Client: The target is an LHH domain-containing protein from Pseudomonadota.

Target sequence: MSGIDGFQKHHIIPQQLKNHALLKEAGMNIHSIKNVIYLPRSADAHPTRTIHRGSHPKYTNSIEKKMDNLLKIGQNNNWTQTEYKDALRELIRSERANLRSGKTILNKNSIRTKGC

Starting minibinder sequence: SMSRPQMKQRLEAMVREKRPLMRRLRRMRRAAAARGARRVEDFPPADRAEYEGIAARIDRIHGRIIRLLHRLEDAEIAAQ

Co-folded model of the target and the binder:
Amino acid sequence: MSGIDGFQKHHIIPQQLKNHALLKEAGMNIHSIKNVIYLPRSADAHPTRTIHRGSHPKYTNSIEKKMDNLLKIGQNNNWTQTEYKDALRELIRSERANLRSGKTILNKNSIRTKGC
Amino acid sequence: SMSRPQMKQRLEAMVREKRPLMRRLRRMRRAAAARGARRVEDFPPADRAEYEGIAARIDRIHGRIIRLLHRLEDAEIAAQ
């Protein structure tokens, strides 16, 4: 899908992890729409100025650890490609929920309006 | 009911509606800061009332934006 004015796209599994073995085992395209989330730009969220740009090293490290754990579990249980894919989809779904709820924050300087 | 292109159009329209309200709040905060009022509760009563009214409108629009955005994302995922 093309972009939506007023929003920015983020990869739930960051592009920095595109070569992680779990993606290879699952046969997942990191650019899949299932791995994309739209978030409001900071200028459209609150009057306090903060423009989020650049990488999210703490978030990336957290995702990498979860992917490492899933890879280890799959190797120990001789998972098929389908089983790897299902586990990865569940991780993505779970992280989407965390980003939607605010449990996980990509931009430390973003300020959300009330009612979010 | 609403198609994905229609959802995108609606999202963009709501963003356009919210922008001038956000700009007005930013102007009010800057003017208040120039007078030493850093917190909204420190605004003169009429200014505080106007600010809070505009903020409530922004909150309602933003809530609708977020709910529709999540529906659009879910629909895009389901179409895969």

Consultant: Every structure and outcome here is predicted, and none comes from measurement.

Client: The first candidate is p.Leu11Tyr, in the binder's first helix, where Leu11 rests against target Ile4 and Phe7. Would this variant be expected to lose its grip?

Consultant: No, its predicted grip stays about the same, so the start remains the parent sequence. Tyr11 touches target Gly6 and Phe7 and hydrogen-bonds to the Gly6 backbone. The binder shifts, gaining packing through its Leu69 and Leu72 but losing hydrogen bonds from its Lys8 and Glu12. These changes may cancel out.

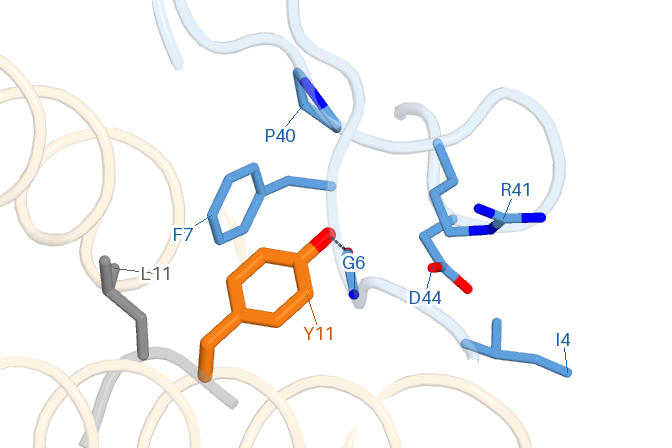
Binder p.Leu11Tyr near target Ile4, Gly6 and Phe7, with the old side chain gray, the new one orange and target residues blue. Dashes in these pictures mark polar contacts in a single prediction; the discussion ignores those that don't recur across predictions.

Client: In the second helix, binder Glu73 contacts target Ile37 and Tyr38, hydrogen-bonds to the Tyr38 backbone, and forms salt bridges with Arg96 and Arg100. With p.Glu73Leu as the only difference, would binding remain the same?

Consultant: No, it is predicted to decrease. The binder cannot be placed reliably, possibly because leucine offers these polar groups no partner.

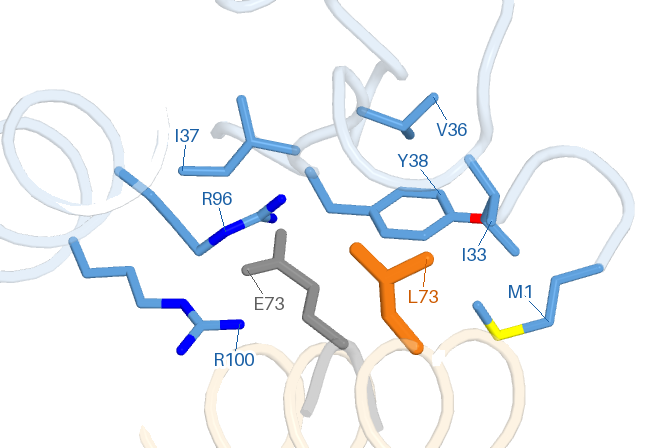
Binder p.Glu73Leu with target Ile37, Tyr38, Arg96 and Arg100.

Client: Binder Ile66, in the second helix, only grazes target Pro40. How does p.Ile66Met stack up against the parent sequence?

Consultant: Ahead of it in predicted binding, so Met66 is carried forward. Methionine also only grazes Pro40, and binder Ile77 loses touch with target Arg96, so the contacts do not explain the gain.

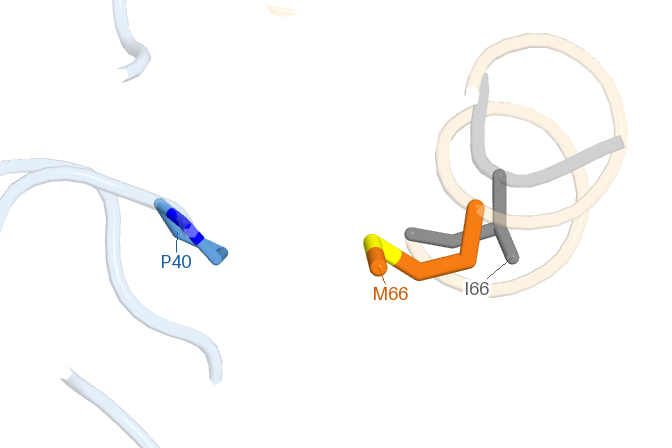
Binder p.Ile66Met beside target Pro40.

Client: Late in the second helix, binder Ile77 lies against target Lys34. Does p.Ile77Met raise, lower or preserve binding?

Consultant: It preserves predicted binding and is not kept. Methionine reaches target Arg96 as well as Lys34, apparently to little effect.

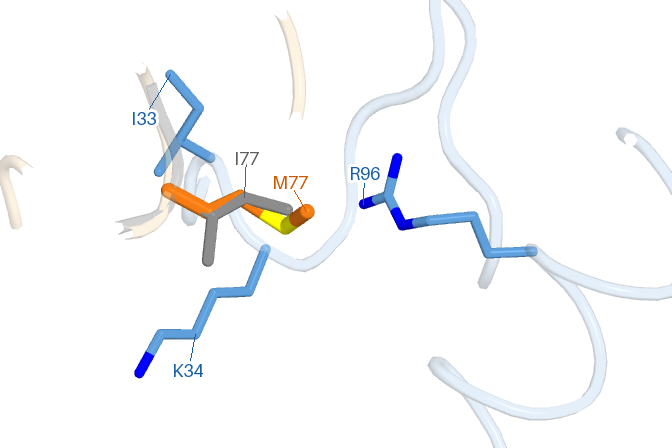
Binder p.Ile77Met with target Ile33, Lys34 and Arg96.

Client: Binder Leu69, in the second helix, nestles against target Phe7 and Tyr38. Which label fits p.Leu69Phe: beneficial, detrimental or neutral?

Consultant: Detrimental, by prediction. No dependable binding arrangement emerges. A rigid ring may be too bulky beside those aromatic target residues.

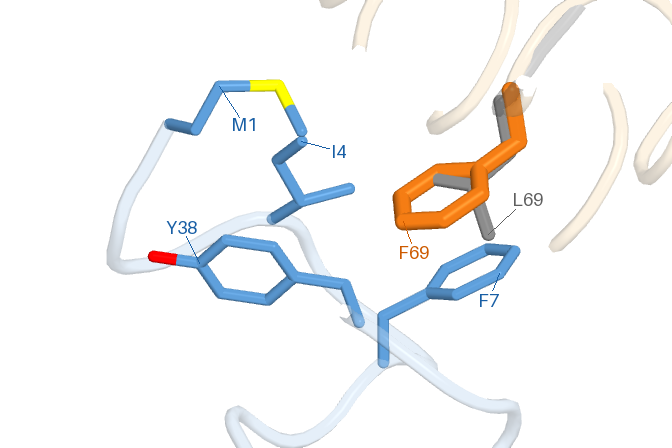
Binder p.Leu69Phe with target Ile4, Phe7 and Tyr38.

Client: The next candidate pairs p.Tyr51Phe with p.Glu73Gln in the second helix. Binder Tyr51 skims target Thr113, while Glu73 engages target Ile37, Tyr38, Arg96 and Arg100. Would its grip loosen?

Consultant: No, the modelled grip is about the same, and neither substitution is kept. Phe51 meets target Cys116. Gln73 still lies against Ile37 and Tyr38, without the salt bridges or backbone hydrogen bond. A polar side chain of glutamate's shape may suffice, though Phe51 could be masking a loss.

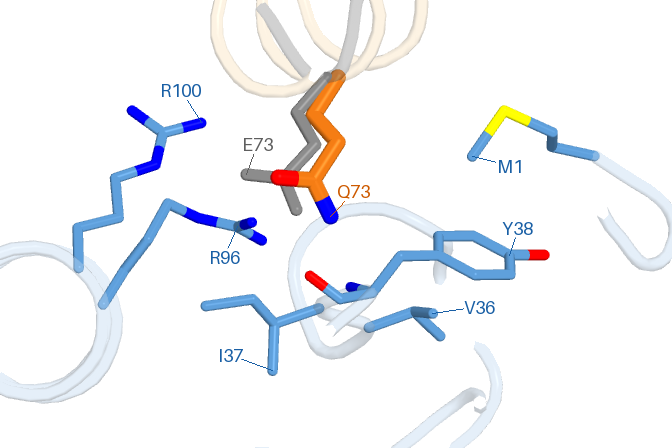
Binder p.Glu73Gln with target Ile37, Tyr38, Arg96 and Arg100.

Client: Binder Leu69 touches target Phe7 and Tyr38, and Gln80, at the binder's tail, touches target Ile33 and Lys34. Would binding remain the same with p.Leu69Met and p.Gln80Glu?

Consultant: No, it is predicted to increase, and both enter the parent sequence. Met69 adds target Ile4, while Glu80 keeps only Ile33. Target Phe7 gains contact with binder Met66 and loses it with binder Val15. Flexible methionine may fit this hydrophobic patch better, but this pair alone cannot assign credit.

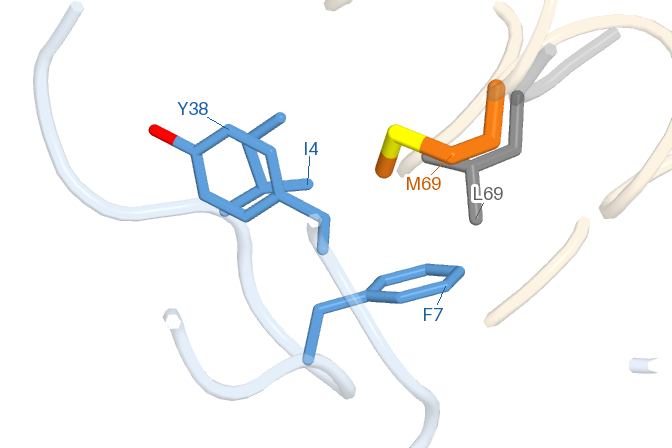
Binder p.Leu69Met with target Ile4, Phe7 and Tyr38.

Client: Binder Glu80 now rests on target Ile33. How does the reversal, p.Glu80Gln, compare with the parent sequence?

Consultant: Roughly level in computed binding, so Glu80 stays. Glutamine touches Ile33 too. This suggests that Met69 supplies most of the preceding gain.

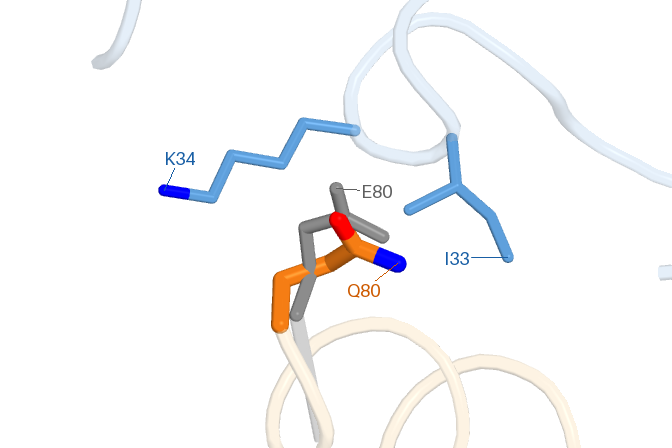
Binder p.Glu80Gln near target Ile33 and Lys34.

Client: Binder Met66 now contacts target Phe7, Pro40 and Cys116, and binder Met69 contacts target Ile4, Phe7 and Tyr38. Do p.Met66Thr and p.Met69Tyr together raise, lower or preserve binding?

Consultant: They lower predicted binding sharply, leaving no trustworthy placement. Threonine is short and less suited to helices, while tyrosine may crowd the patch as phenylalanine seems to. Either or both could be responsible.

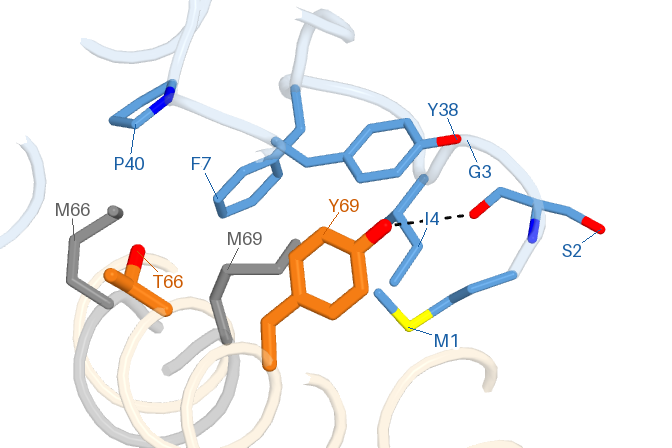
Binder p.Met66Thr and p.Met69Tyr with target Ile4, Phe7, Tyr38 and Pro40.

Client: Binder Asp74, in the second helix, forms a salt bridge with target Arg100. Is p.Asp74Leu beneficial, detrimental or neutral?

Consultant: Strongly detrimental in the predictions. Leu74 finds no lasting contact, the binder shifts, and its Arg19 loses salt bridges to target Asp5 and Asp44. The charge pair with Arg100 probably helps position the whole binder.

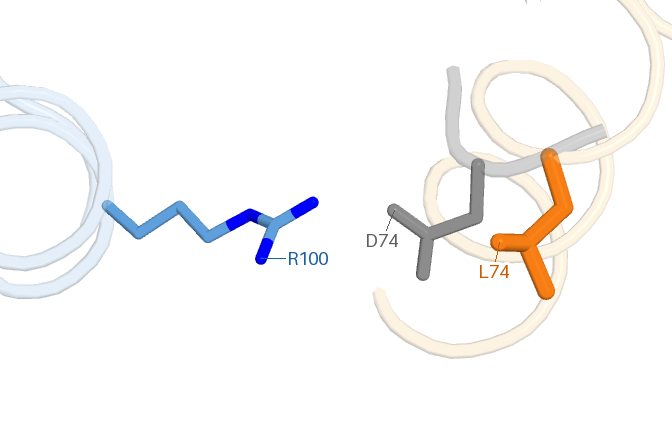
Binder p.Asp74Leu beside target Arg100.

Client: In the current parent sequence, Ile77 touches both Lys34 and Arg96 of the target. Would p.Ile77Met cost any grip in this setting?

Consultant: No, the expected grip is about the same, and Ile77 stays. Methionine keeps both contacts and adds target Ile33, but extra reach again brings no evident benefit.

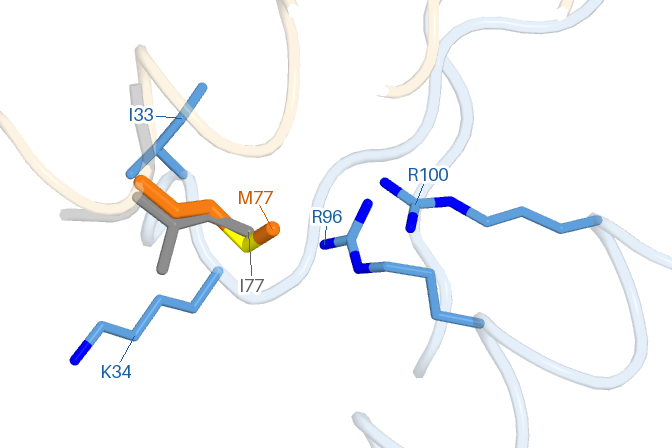
Binder p.Ile77Met with target Ile33, Lys34, Arg96 and Arg100.

Client: Binder Lys18, in the first helix, touches target Asp44 and hydrogen-bonds to its backbone. Binder Met66 meets target Phe7, Pro40 and Cys116. Would binding be unchanged by p.Lys18Arg with p.Met66Phe?

Consultant: No, it is predicted to fall steeply, and the bound arrangement becomes uncertain. The ring may not fit where methionine can bend, or arginine's broader tip may disturb the Asp44 contact. Their effects cannot be separated.

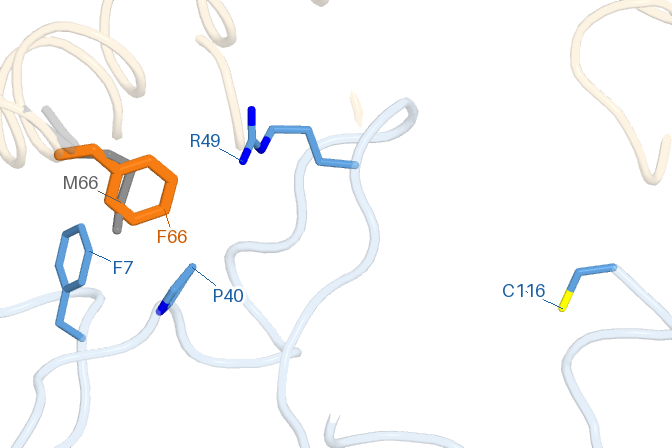
Binder p.Met66Phe with target Phe7, Pro40, Arg49 and Cys116.

Client: In the second helix, binder Ile65 leans on target Phe7, while binder His70 touches target Arg100 and hydrogen-bonds to it through its own backbone. Where does a candidate with p.Ile65Phe and p.His70Leu stand?

Consultant: Far behind the parent sequence in predicted binding, with no reliable docking position. Crowding at Phe7 and the loss of a polar neighbor for Arg100 are both plausible causes.

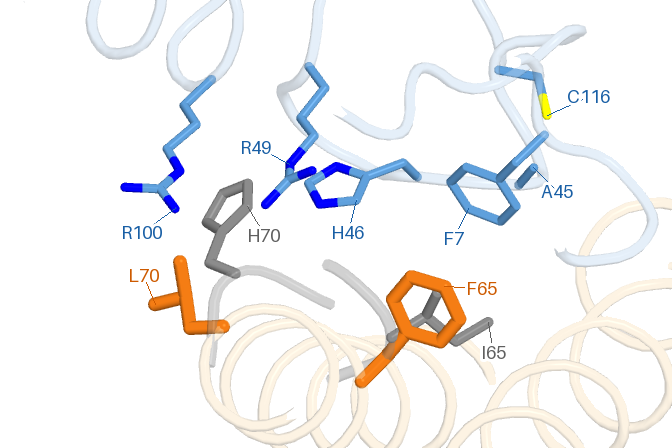
Binder p.Ile65Phe and p.His70Leu with target Phe7, His46 and Arg100.

Client: Binder Met69 spans target Ile4, Phe7 and Tyr38. Does p.Met69Val raise, lower or preserve binding?

Consultant: It roughly preserves computed binding, so Met69 stays. Valine holds Phe7 and Tyr38 but not Ile4, and binder Leu25 loses target Pro47. Reaching Ile4 therefore seems dispensable, and avoiding a ring may matter more than length.

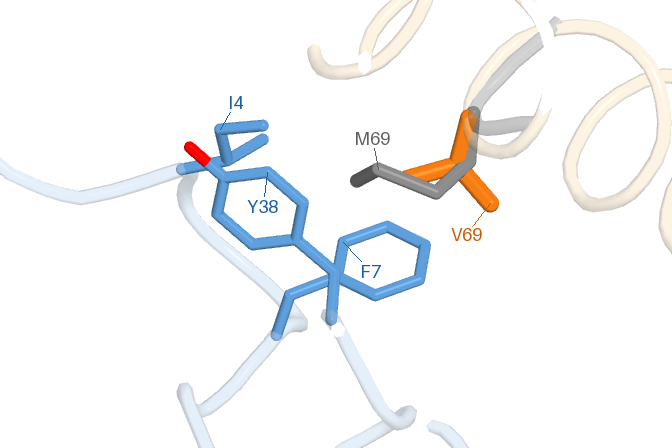
Binder p.Met69Val with target Ile4, Phe7 and Tyr38.

Client: Binder Glu76, late in the second helix, sits against target Met1 and Ile33. Would you label p.Glu76Leu beneficial, detrimental or neutral?

Consultant: Beneficial, as predicted, and it joins the parent sequence. Leucine has the same neighbors, and binder Glu80 gains a hydrogen bond to target Ser32. Met1 and Ile33 have nonpolar side chains, so they probably suit leucine better than a carboxylate that prefers water.

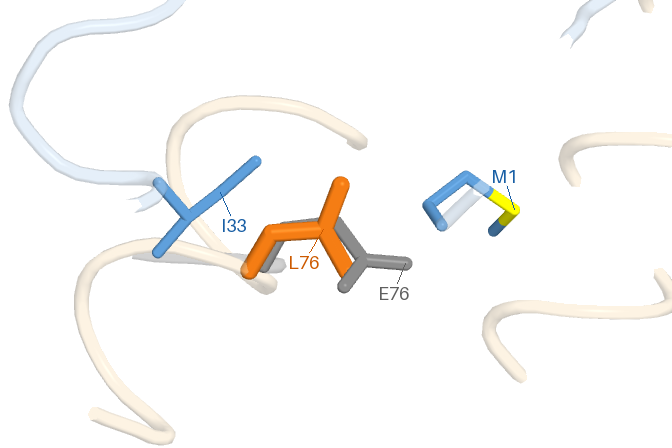
Binder p.Glu76Leu with target Met1 and Ile33.

Client: Binder Leu11 has no consistent target contact in this parent sequence. Would p.Leu11Ile loosen the grip?

Consultant: No, the predicted grip tightens, and Ile11 is kept. It touches target Phe7, while binder Lys8, Ile58 and His62 gain contacts with target Met1, Pro47 and His46, respectively. Tyrosine also reaches Phe7 without a gain in the starting design, so the benefit may come from how compact, branched isoleucine seats the helices.

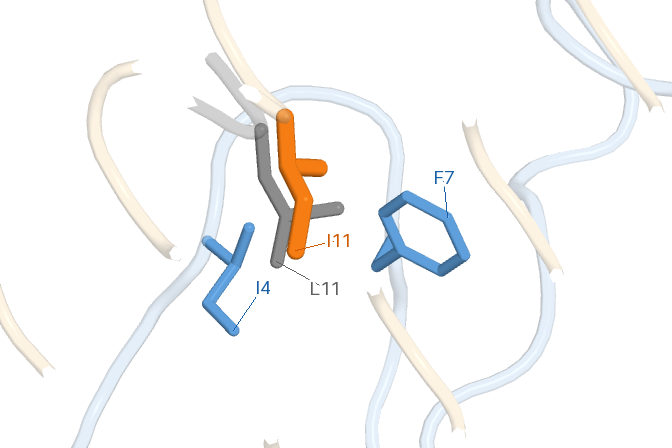
Binder p.Leu11Ile with target Ile4 and Phe7.

Client: Binder Glu73 retains its contacts with target Ile37 and Tyr38, its backbone hydrogen bond to Tyr38, and its salt bridges to Arg96 and Arg100. With only p.Glu73Ile, would binding remain the same?

Consultant: No, a large decrease is predicted. Ile73 keeps only the packing against Tyr38. Binder Lys8 also loses target Met1, and binder Glu80 its hydrogen bond to target Ile33. Alongside the leucine and glutamine candidates, this suggests that position 73 needs polarity, though perhaps not charge.

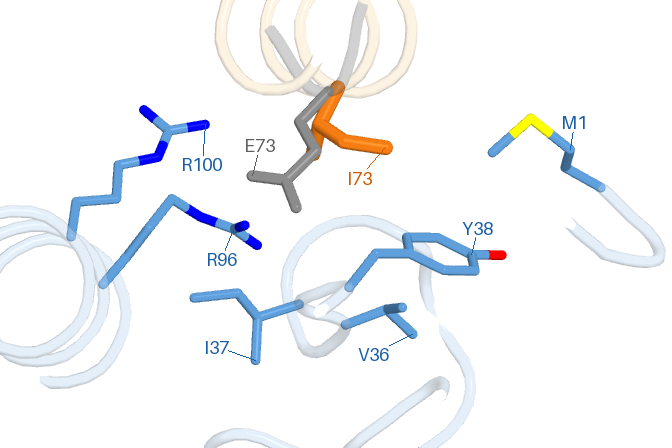
Binder p.Glu73Ile with target Ile37, Tyr38, Arg96 and Arg100.

Client: Binder Glu80 touches target Ile33 and hydrogen-bonds to its backbone and to target Ser32. How does p.Glu80Asn stack up?

Consultant: Roughly level in modelled binding, so Glu80 remains. Asn80 keeps touching Ile33 and hydrogen-bonds through its backbone to target Lys34, while binder Lys8 loses target Met1. The tail seems to accept several polar side chains.

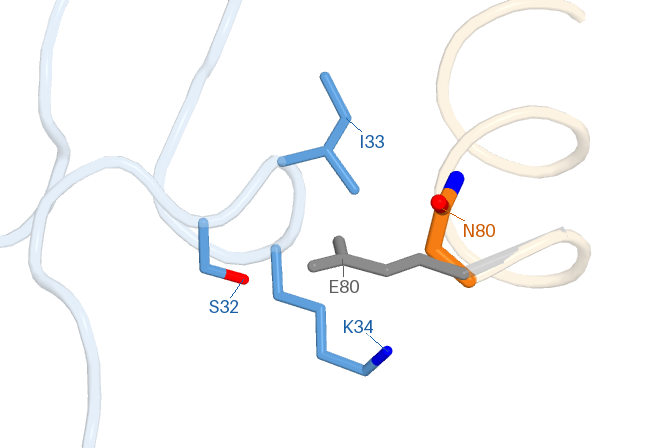
Binder p.Glu80Asn with target Ser32, Ile33 and Lys34.

Client: Which candidate is best overall?

Consultant: The one carrying p.Leu11Ile, p.Ile66Met, p.Leu69Met, p.Glu76Leu and p.Gln80Glu. Its predicted binding is far better than the starting design's, and its interface is modelled with confidence.

Final sequence: SMSRPQMKQRIEAMVREKRPLMRRLRRMRRAAAARGARRVEDFPPADRAEYEGIAARIDRIHGRIMRLMHRLEDALIAAE

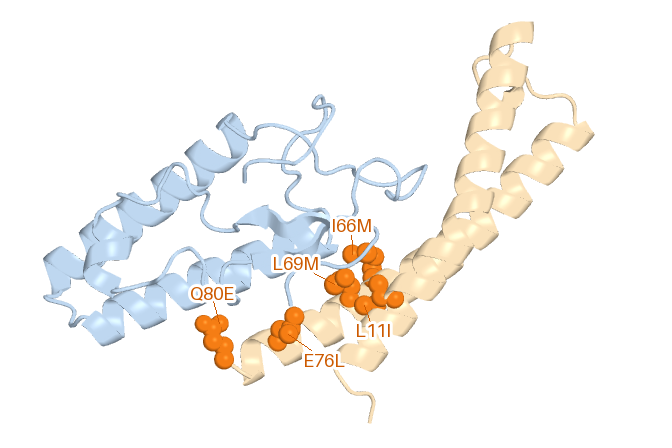
The final complex, with the target pale blue, the binder pale orange and side chains that differ from the start as orange spheres.

Client: What does this target want from a binder?

Consultant: The predictions favor nonaromatic hydrophobic side chains around target Phe7, Tyr38 and Pro40: binder Ile11, Ile65, Met66, and methionine or valine at 69. They also favor binder Leu76 against target Met1 and Ile33.

Facing target Arg96 and Arg100, they favor polar residues, namely binder Asp74 and glutamate, or possibly glutamine, at 73. Binder Arg19 pairs with target Asp5 and Asp44, and binder Asp59 with target Arg49, though no substitution tests either position. Binder positions 77 and 80 tolerate similar side chains.

The predictions argue against hydrophobic replacements at binder positions 73 and 74, and against an aromatic ring at 69. Rings at 65 and 66 are also suspect, but that evidence comes only from paired substitutions.